Shaping an antibody against ribosomal protein uL23

How does an antibody grip a surface where oily side chains lie among charged ones? This site on the large ribosomal subunit protein uL23 mixes hydrophobic and aromatic residues with a run of acidic ones, and covering a charge costs energy unless something replaces the water around it. The structures here are modelled, and every verdict on binding is a prediction drawn from them, not a measurement.

The target sequence: MSWDVIKHPHVTEKAMNDMDFQNKLQFAVDDRASKGEVADAVEEQYDVTVEQVNTQNTMDGEKKAVVRLSEDDDAQEVASRIGVF

The starting antibody variable domains: VH: QVQLVQSGAEVKKPGSSVKVSCKASGYDFDKYLTSWVRQAPGQGLEYLGIIYPLFDVTNYNEKFKGRVTITADKSTSTAYMELSSLRSEDTAVYYCARWDPFKKNDDDDFDVWGQGTMVTVSS VL: DVVMTQSPLSLPVTLGQPASISCRSSQSLKSRNGTSLLYWFQQRPGQSPRRLIYKASNRDSGVPDRFSGSGSGTDFTLKISRVEAEDVGVYYCMQIFQAPRTFGQGTKLEIK

Structure prediction before any mutation:
Amino acid sequence: MSWDVIKHPHVTEKAMNDMDFQNKLQFAVDDRASKGEVADAVEEQYDVTVEQVNTQNTMDGEKKAVVRLSEDDDAQEVASRIGVF
Amino acid sequence: QVQLVQSGAEVKKPGSSVKVSCKASGYDFDKYLTSWVRQAPGQGLEYLGIIYPLFDVTNYNEKFKGRVTITADKSTSTAYMELSSLRSEDTAVYYCARWDPFKKNDDDDFDVWGQGTMVTVSS
Amino acid sequence: DVVMTQSPLSLPVTLGQPASISCRSSQSLKSRNGTSLLYWFQQRPGQSPRRLIYKASNRDSGVPDRFSGSGSGTDFTLKISRVEAEDVGVYYCMQIFQAPRTFGQGTKLEIK
């Protein structure tokens, strides 16, 4: 079920800064998803270890997740595999 | 069993278009990139572009800007590559492939290539 | 675009001897944590290509351990410690560090 949790990556300038400076990726996620479900989905999809997930609801009814990867993982490398950055 | 099966060979006239299909089976098609690569006779591999069906995201080689369109039909697990305004130098074998595993330590963590589709452009 | 340059383009080798193929990128392929986003592919005559090495040095499943990849940043090498008849084909490096993804020109390995 974890594959339905992530809707799409965010590619805004803030998302790029988070990736470059803080080893973070941003995603739009299902508004029913818990932080744990987001972490599990990202770890399963991209074969990484997630250190932290922060979420916030937007006015559009979507949920944004900011996902920090472990120091052994590289948000830039994941972005290259996603192919949108 | 994991495989990619491509549509059959095509003979096209200059100025026309070709659309090659690539049907995936045996894995979760939406969650992997599908790449398109071509190889002219006696030549090397040339990257055309990718699609990530989960997010409906594409990225193209700028060399083919405006001529290549890559799409996916998630309901049939099929990727498509369409090349327009064909020229004789577009004669090549066109491959679809999944070689970038996102998930490590999975039975799907190996590359998969279609059998190739010969497209011949001649008058 | 990142230009990938292979040498040699033609590599005749005596059966049982080592082979070495060089790949150089026009810019560093090294990500923030030091990973080089460089891949090696083999194409045997009449076949679809096959991935051998991912992330510069990691052998893919089912690839014989006589194949090894090394290097980082801009300079990469594929080595075959003892060439066998089945190793005949064309070898390509490819980068995924920067879009669009690009291949080297290929190195044709032949048995003398």

Numbering is sequential along each chain. Antibody residues are marked heavy or light, and all others belong to the target.

What does heavy I50T/V57Y do, given that heavy I50 grazes target G83 and heavy V57 rests against V84? Predicted binding is reduced relative to the starting design. The variant cannot be placed reliably on the target, so no contacts explain the loss.

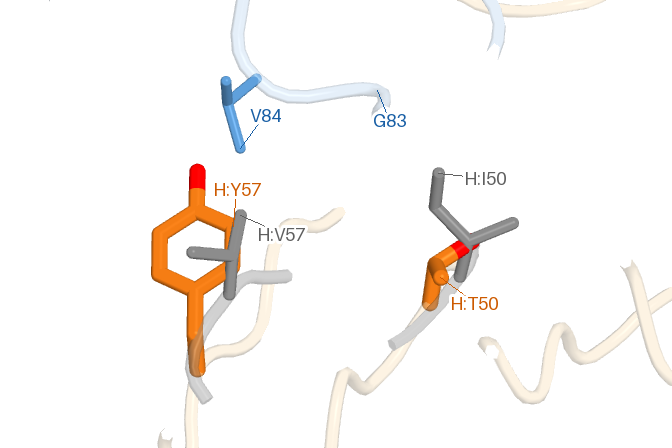
Heavy I50T/V57Y is laid onto the earlier pose near G83 and V84, with old side chains gray, new ones orange and target residues blue. Dashes in these pictures mark polar contacts in a single prediction; the discussion ignores those that don't recur across predictions.

How does heavy L33F/F102T fare? Heavy L33 brushes target R81 and I82, while heavy F102 lies against Y46, R81 and I82 and hydrogen-bonds through its backbone to D47 and R81. Predicted affinity falls sharply. No dependable model of the complex emerges, and neither substitution can be blamed alone.

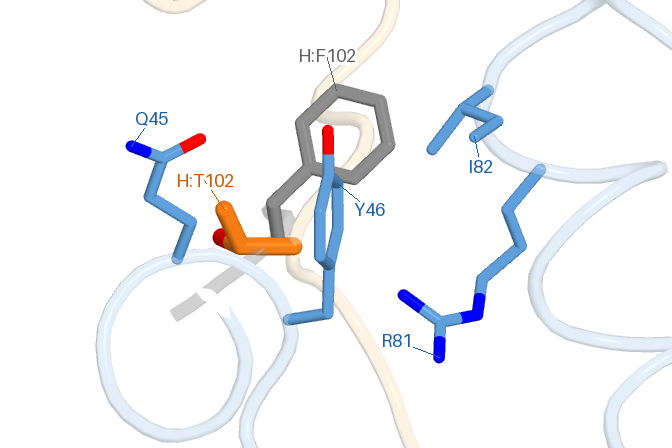
Heavy F102T is shown with target Q45, Y46, R81 and I82.

What about heavy K31R with light L37I? The lysine has no steady partner, and the leucine touches target E77. Predicted binding is essentially unchanged. Heavy R31 also finds no lasting contact and light I37 still meets E77, as might be expected of substitutions that preserve charge and hydrophobicity.

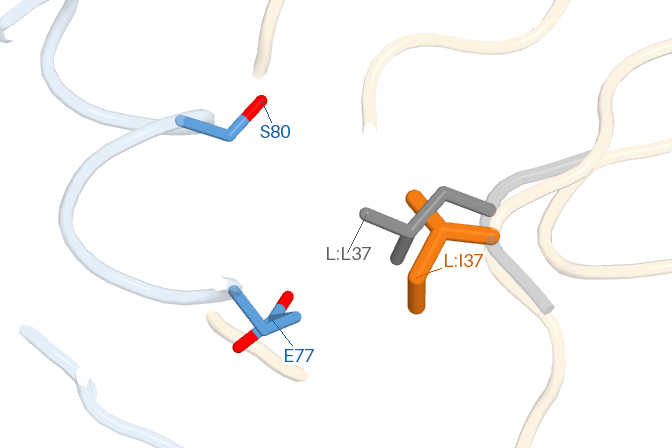
Light L37I appears beside target E77 and S80.

What happens when light I96D puts an acid where isoleucine just reaches target S80? The variant is expected to be a much weaker binder than the starting design. Its placement is uncertain, but a new negative charge may be costly near this acidic part of the target.

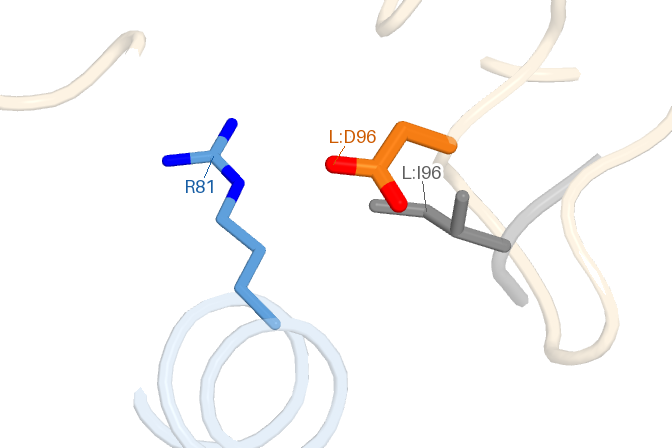
Light I96D is drawn with target R81.

How do two aromatic substitutions, heavy K31W/L54Y, play out? Heavy K31 holds nothing steadily, and heavy L54 skims target K7 and Q45. Predicted affinity falls, and the starting design stays. Without a trustworthy structure, the contacts cannot say which ring is responsible.

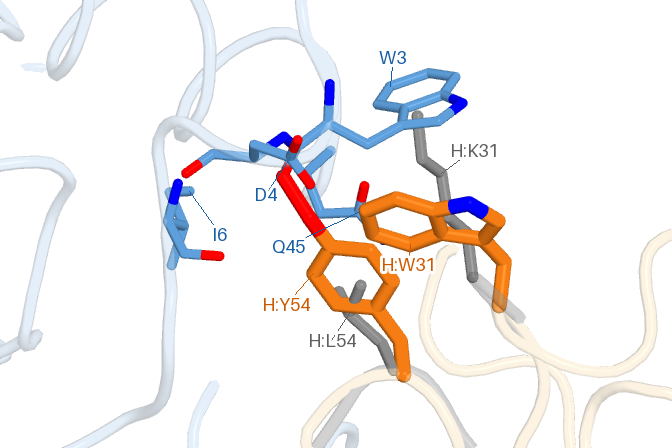
Heavy K31W/L54Y is shown near target W3, D4, I6 and Q45.

What follows from heavy F102S with light S31F? The heavy-chain phenylalanine covers target Y46, R81 and I82, and the light-chain serine hydrogen-bonds to D74. Predicted binding is improved, and this becomes the best design so far. Heavy S102 only grazes Q45 and R81, but light F31 spreads across D74, Q76 and E77, while heavy F55 gains Y46 and heavy P101 gains I82. Even polar side chains offer carbon surfaces to a ring, and the small serine may let its neighbours settle, though the trial separates neither effect.

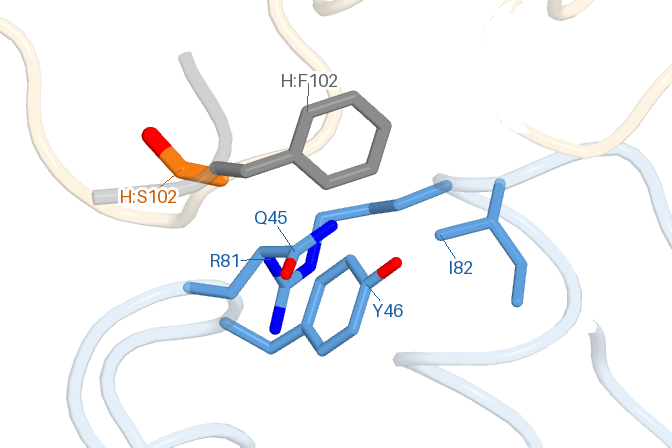
Heavy F102S appears with target Q45, Y46, R81 and I82.

What does heavy Y52D do to this new design? The tyrosine hydrogen-bonds to target Q45 and Y46 and leans on I82. Predicted affinity holds about level, and the substitution is not kept. The aspartate has no stable contact, but heavy V57 and N59 now meet V84, which may compensate.

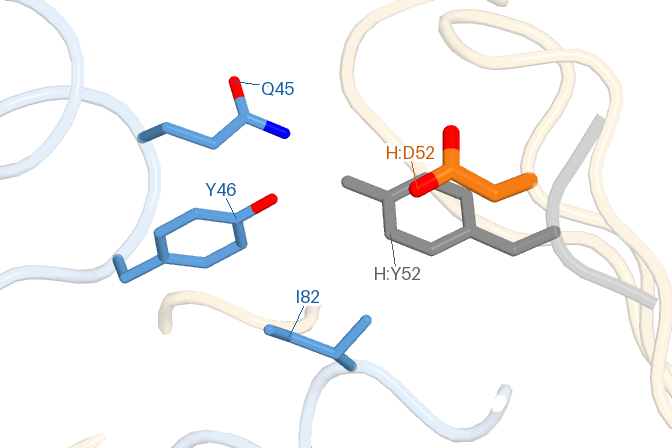
Heavy Y52D is drawn beside target Q45, Y46 and I82.

How are two new charges, heavy P101D and light T35K, received? The proline touches target I82 and hydrogen-bonds through its backbone to R81, while the threonine rests on E77. The variant is expected to be a weaker binder. Heavy D101 lies against R81 and light K35 hardly reaches D47 and E77, neither forming a salt bridge, and the existing bridge from light K55 to E77 disappears. Putting opposite charges close together is apparently not enough.

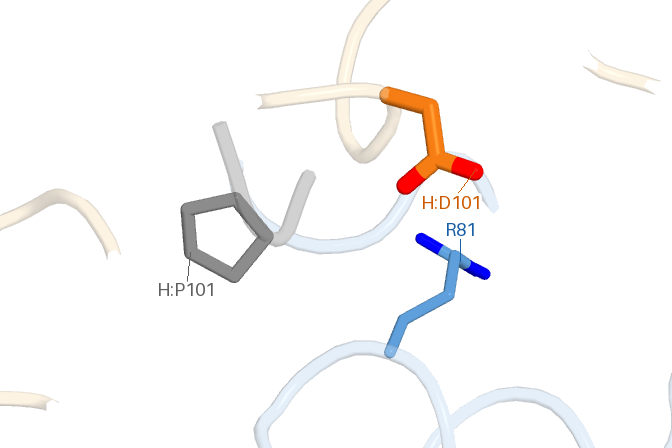
Heavy P101D is shown with target R81, the old binder laid onto the new pose.

What about leucines at both heavy K104L and light N33L? The lysine contacts target D47, and the asparagine contacts D73 and D74. Predicted binding stays about the same, so neither is carried forward. Heavy L104 keeps D47 and light L33 shifts to D72 and D73, suggesting that these positions can supply contact without being polar.

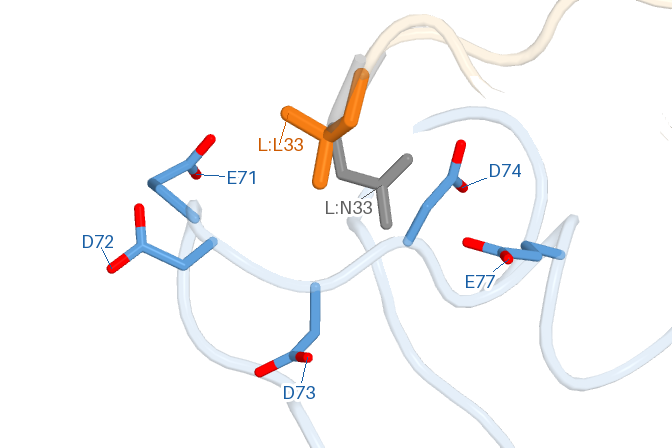
Light N33L appears near target E71, D72, D73 and D74.

What is the effect of light R32S/R101P? Light R32 forms a salt bridge with target D74 and hydrogen-bonds to N23 and the backbones of M19 and D20, while light R101 bonds to the backbone of S80. Predicted affinity falls steeply. No reliable binding geometry is found, but neither serine nor proline has arginine's reach or charge, a plausible cause.

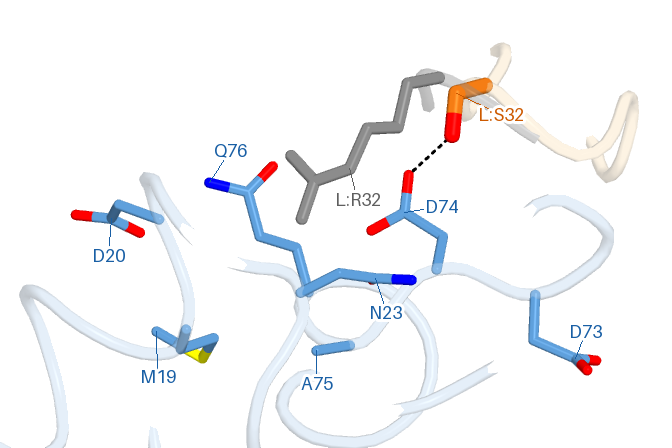
Light R32S is drawn with target M19, D20, N23 and D74.

What comes of heavy V57A, which trims a valine now resting on target P9? Predicted affinity rises, and the alanine joins the best design so far. Heavy A57 sits against V84, heavy Y52 gains packing with Y46 and V84, and heavy F55 reaches I82, although some hydrogen bonds are lost. The smaller side chain probably lets this loop, heavy CDR2, fit the hydrophobic patch more closely.

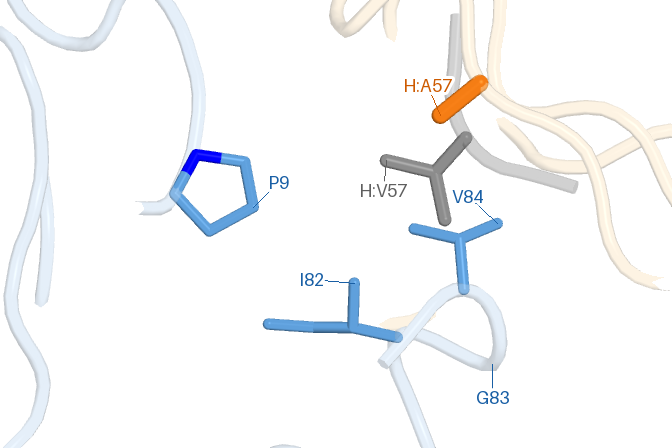
Heavy V57A is shown among target P9, I82, G83 and V84.

How does heavy Y52D/L54K compare? Heavy Y52 hydrogen-bonds to target Y46 and presses on Y46, I82 and V84, while heavy L54 only skirts D4, I6, K7, Q45 and Y46. Predicted binding is reduced. The lysine gains a salt bridge to D4 and a bond to the I6 backbone, but the aspartate scarcely meets V84, and heavy L33 and F55 lose I82. The new polar contacts seem not to repay the lost packing.

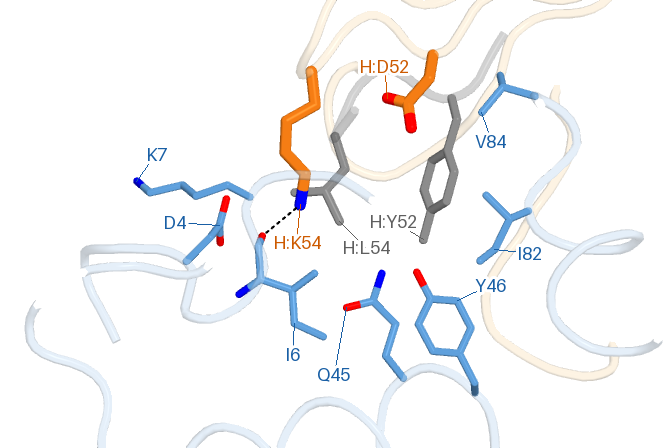
Heavy Y52D/L54K appears with target D4, I6, Y46, I82 and V84.

What does heavy T58V do at a position in faint contact with target V84? Predicted affinity hardly moves, and threonine stays. Valine makes the same glancing contact, probably too marginal for its hydrophobicity to count.

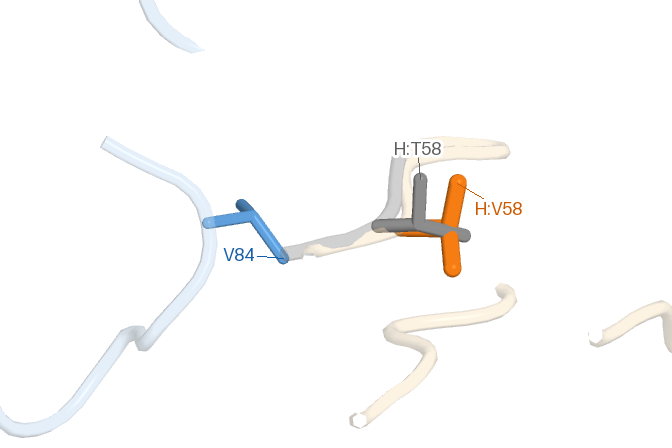
Heavy T58V is drawn next to target V84.

What happens with heavy D30T/L54Y? Heavy D30 has no steady partner, and heavy L54 still lies loosely near target I6, Q45 and their neighbours. The variant is expected to be a stronger binder and becomes the best design so far. Heavy Y54 nestles against W3, I6 and Q45, hydrogen-bonding to Q45 and the backbones of W3 and I6, and heavy K31 now meets W3. Heavy T30 makes no steady contact, so the tyrosine is the likelier contributor, though it is never tested alone. Its earlier setback may reflect the accompanying heavy K31W or the different background.

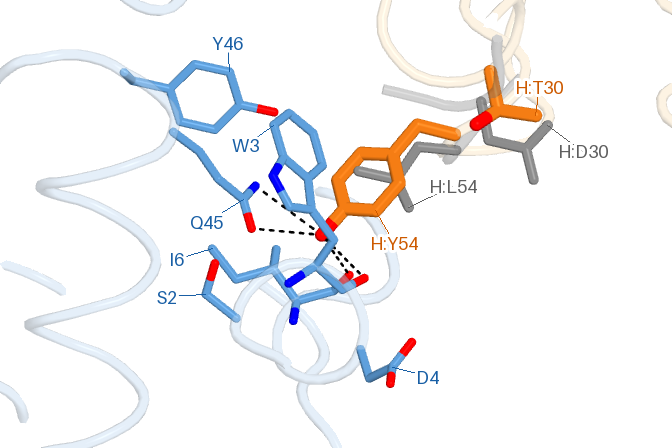
Heavy D30T/L54Y is shown with target W3, D4, I6 and Q45.

How does heavy K31R fare alongside light R32V? The lysine rests on target W3, while the arginine lies against D74 and hydrogen-bonds to the backbones of E71 and D73. Predicted binding is greatly reduced. Heavy R31 leaves W3 and just brushes Q45, and light V32 retains only a bond from its own backbone to D74. Heavy K31R was tolerated earlier, which casts suspicion on the valine, but there was then no W3 contact to lose.

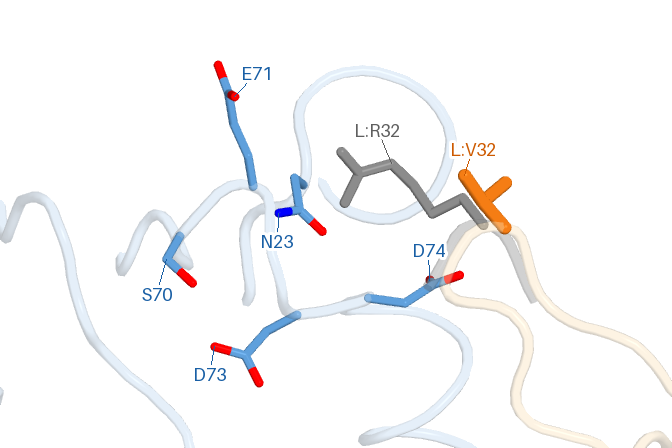
Light R32V appears near target N23, E71, D73 and D74.

What results from exchanging two tyrosines in heavy Y52I/Y54M? Heavy Y52 hydrogen-bonds to target Y46 and touches I82, and heavy Y54 engages W3, I6 and Q45. Predicted affinity falls a long way. Heavy I52 contacts I82 and V84 and heavy M54 contacts D4, but the tyrosines' hydrogen bonds are gone, and heavy F55 loses I6 and F27. Since heavy position 52 once tolerated aspartate, position 54 may account for more of the loss.

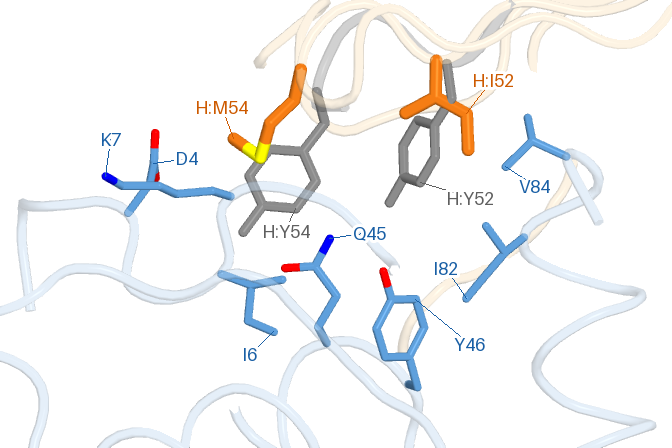
Heavy Y52I/Y54M is drawn with target D4, I6, Q45, Y46, I82 and V84.

Which design is best overall? It carries heavy D30T/L54Y/V57A/F102S and light S31F, has a confidently modelled interface, and is expected to be a much stronger binder than the start.

Its sequence: VH: QVQLVQSGAEVKKPGSSVKVSCKASGYDFTKYLTSWVRQAPGQGLEYLGIIYPYFDATNYNEKFKGRVTITADKSTSTAYMELSSLRSEDTAVYYCARWDPSKKNDDDDFDVWGQGTMVTVSS VL: DVVMTQSPLSLPVTLGQPASISCRSSQSLKFRNGTSLLYWFQQRPGQSPRRLIYKASNRDSGVPDRFSGSGSGTDFTLKISRVEAEDVGVYYCMQIFQAPRTFGQGTKLEIK

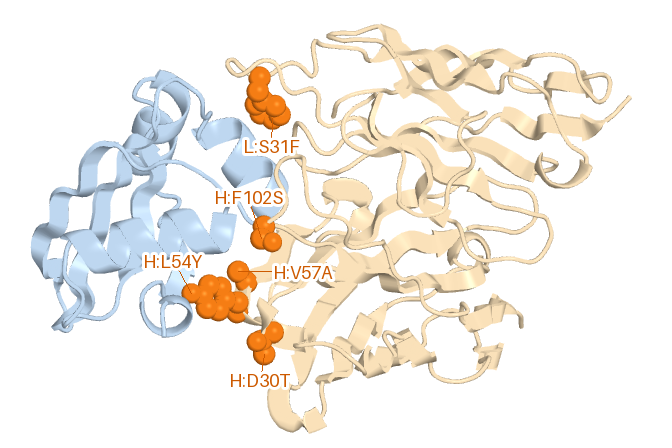
The whole final complex shows the target in pale blue, the binder in pale orange and the side chains changed from the start as orange spheres.

What, then, does this target want from a binder? The predictions favor an aromatic heavy CDR2. Tyrosine at heavy 54 combines packing with hydrogen bonds around target W3, I6 and Q45, and phenylalanine at heavy 55 covers I6 through P9, F27 and I82. Heavy Y52 adds contacts with Y46 and I82, though it is replaceable in one background. A small alanine at heavy 57, facing V84, is the only gain isolated by a single substitution.

Along the target's acidic stretch, the predictions favor phenylalanine at light 31, tested together with serine at heavy 102, and a long hydrogen-bond donor, arginine, at light 32. Light K55 and heavy K104 pair with E77 and D73 respectively, while the backbone of heavy 101 and 102 holds R81.

The changes to avoid are an acid at light 96 and, with less certainty because they come in pairs, shortening light R32, placing tryptophan at heavy 31, using lysine or methionine at heavy 54, and adding charges at heavy 101 and light 35. In these models, close packing and well-placed hydrogen bonds serve better than extra charge.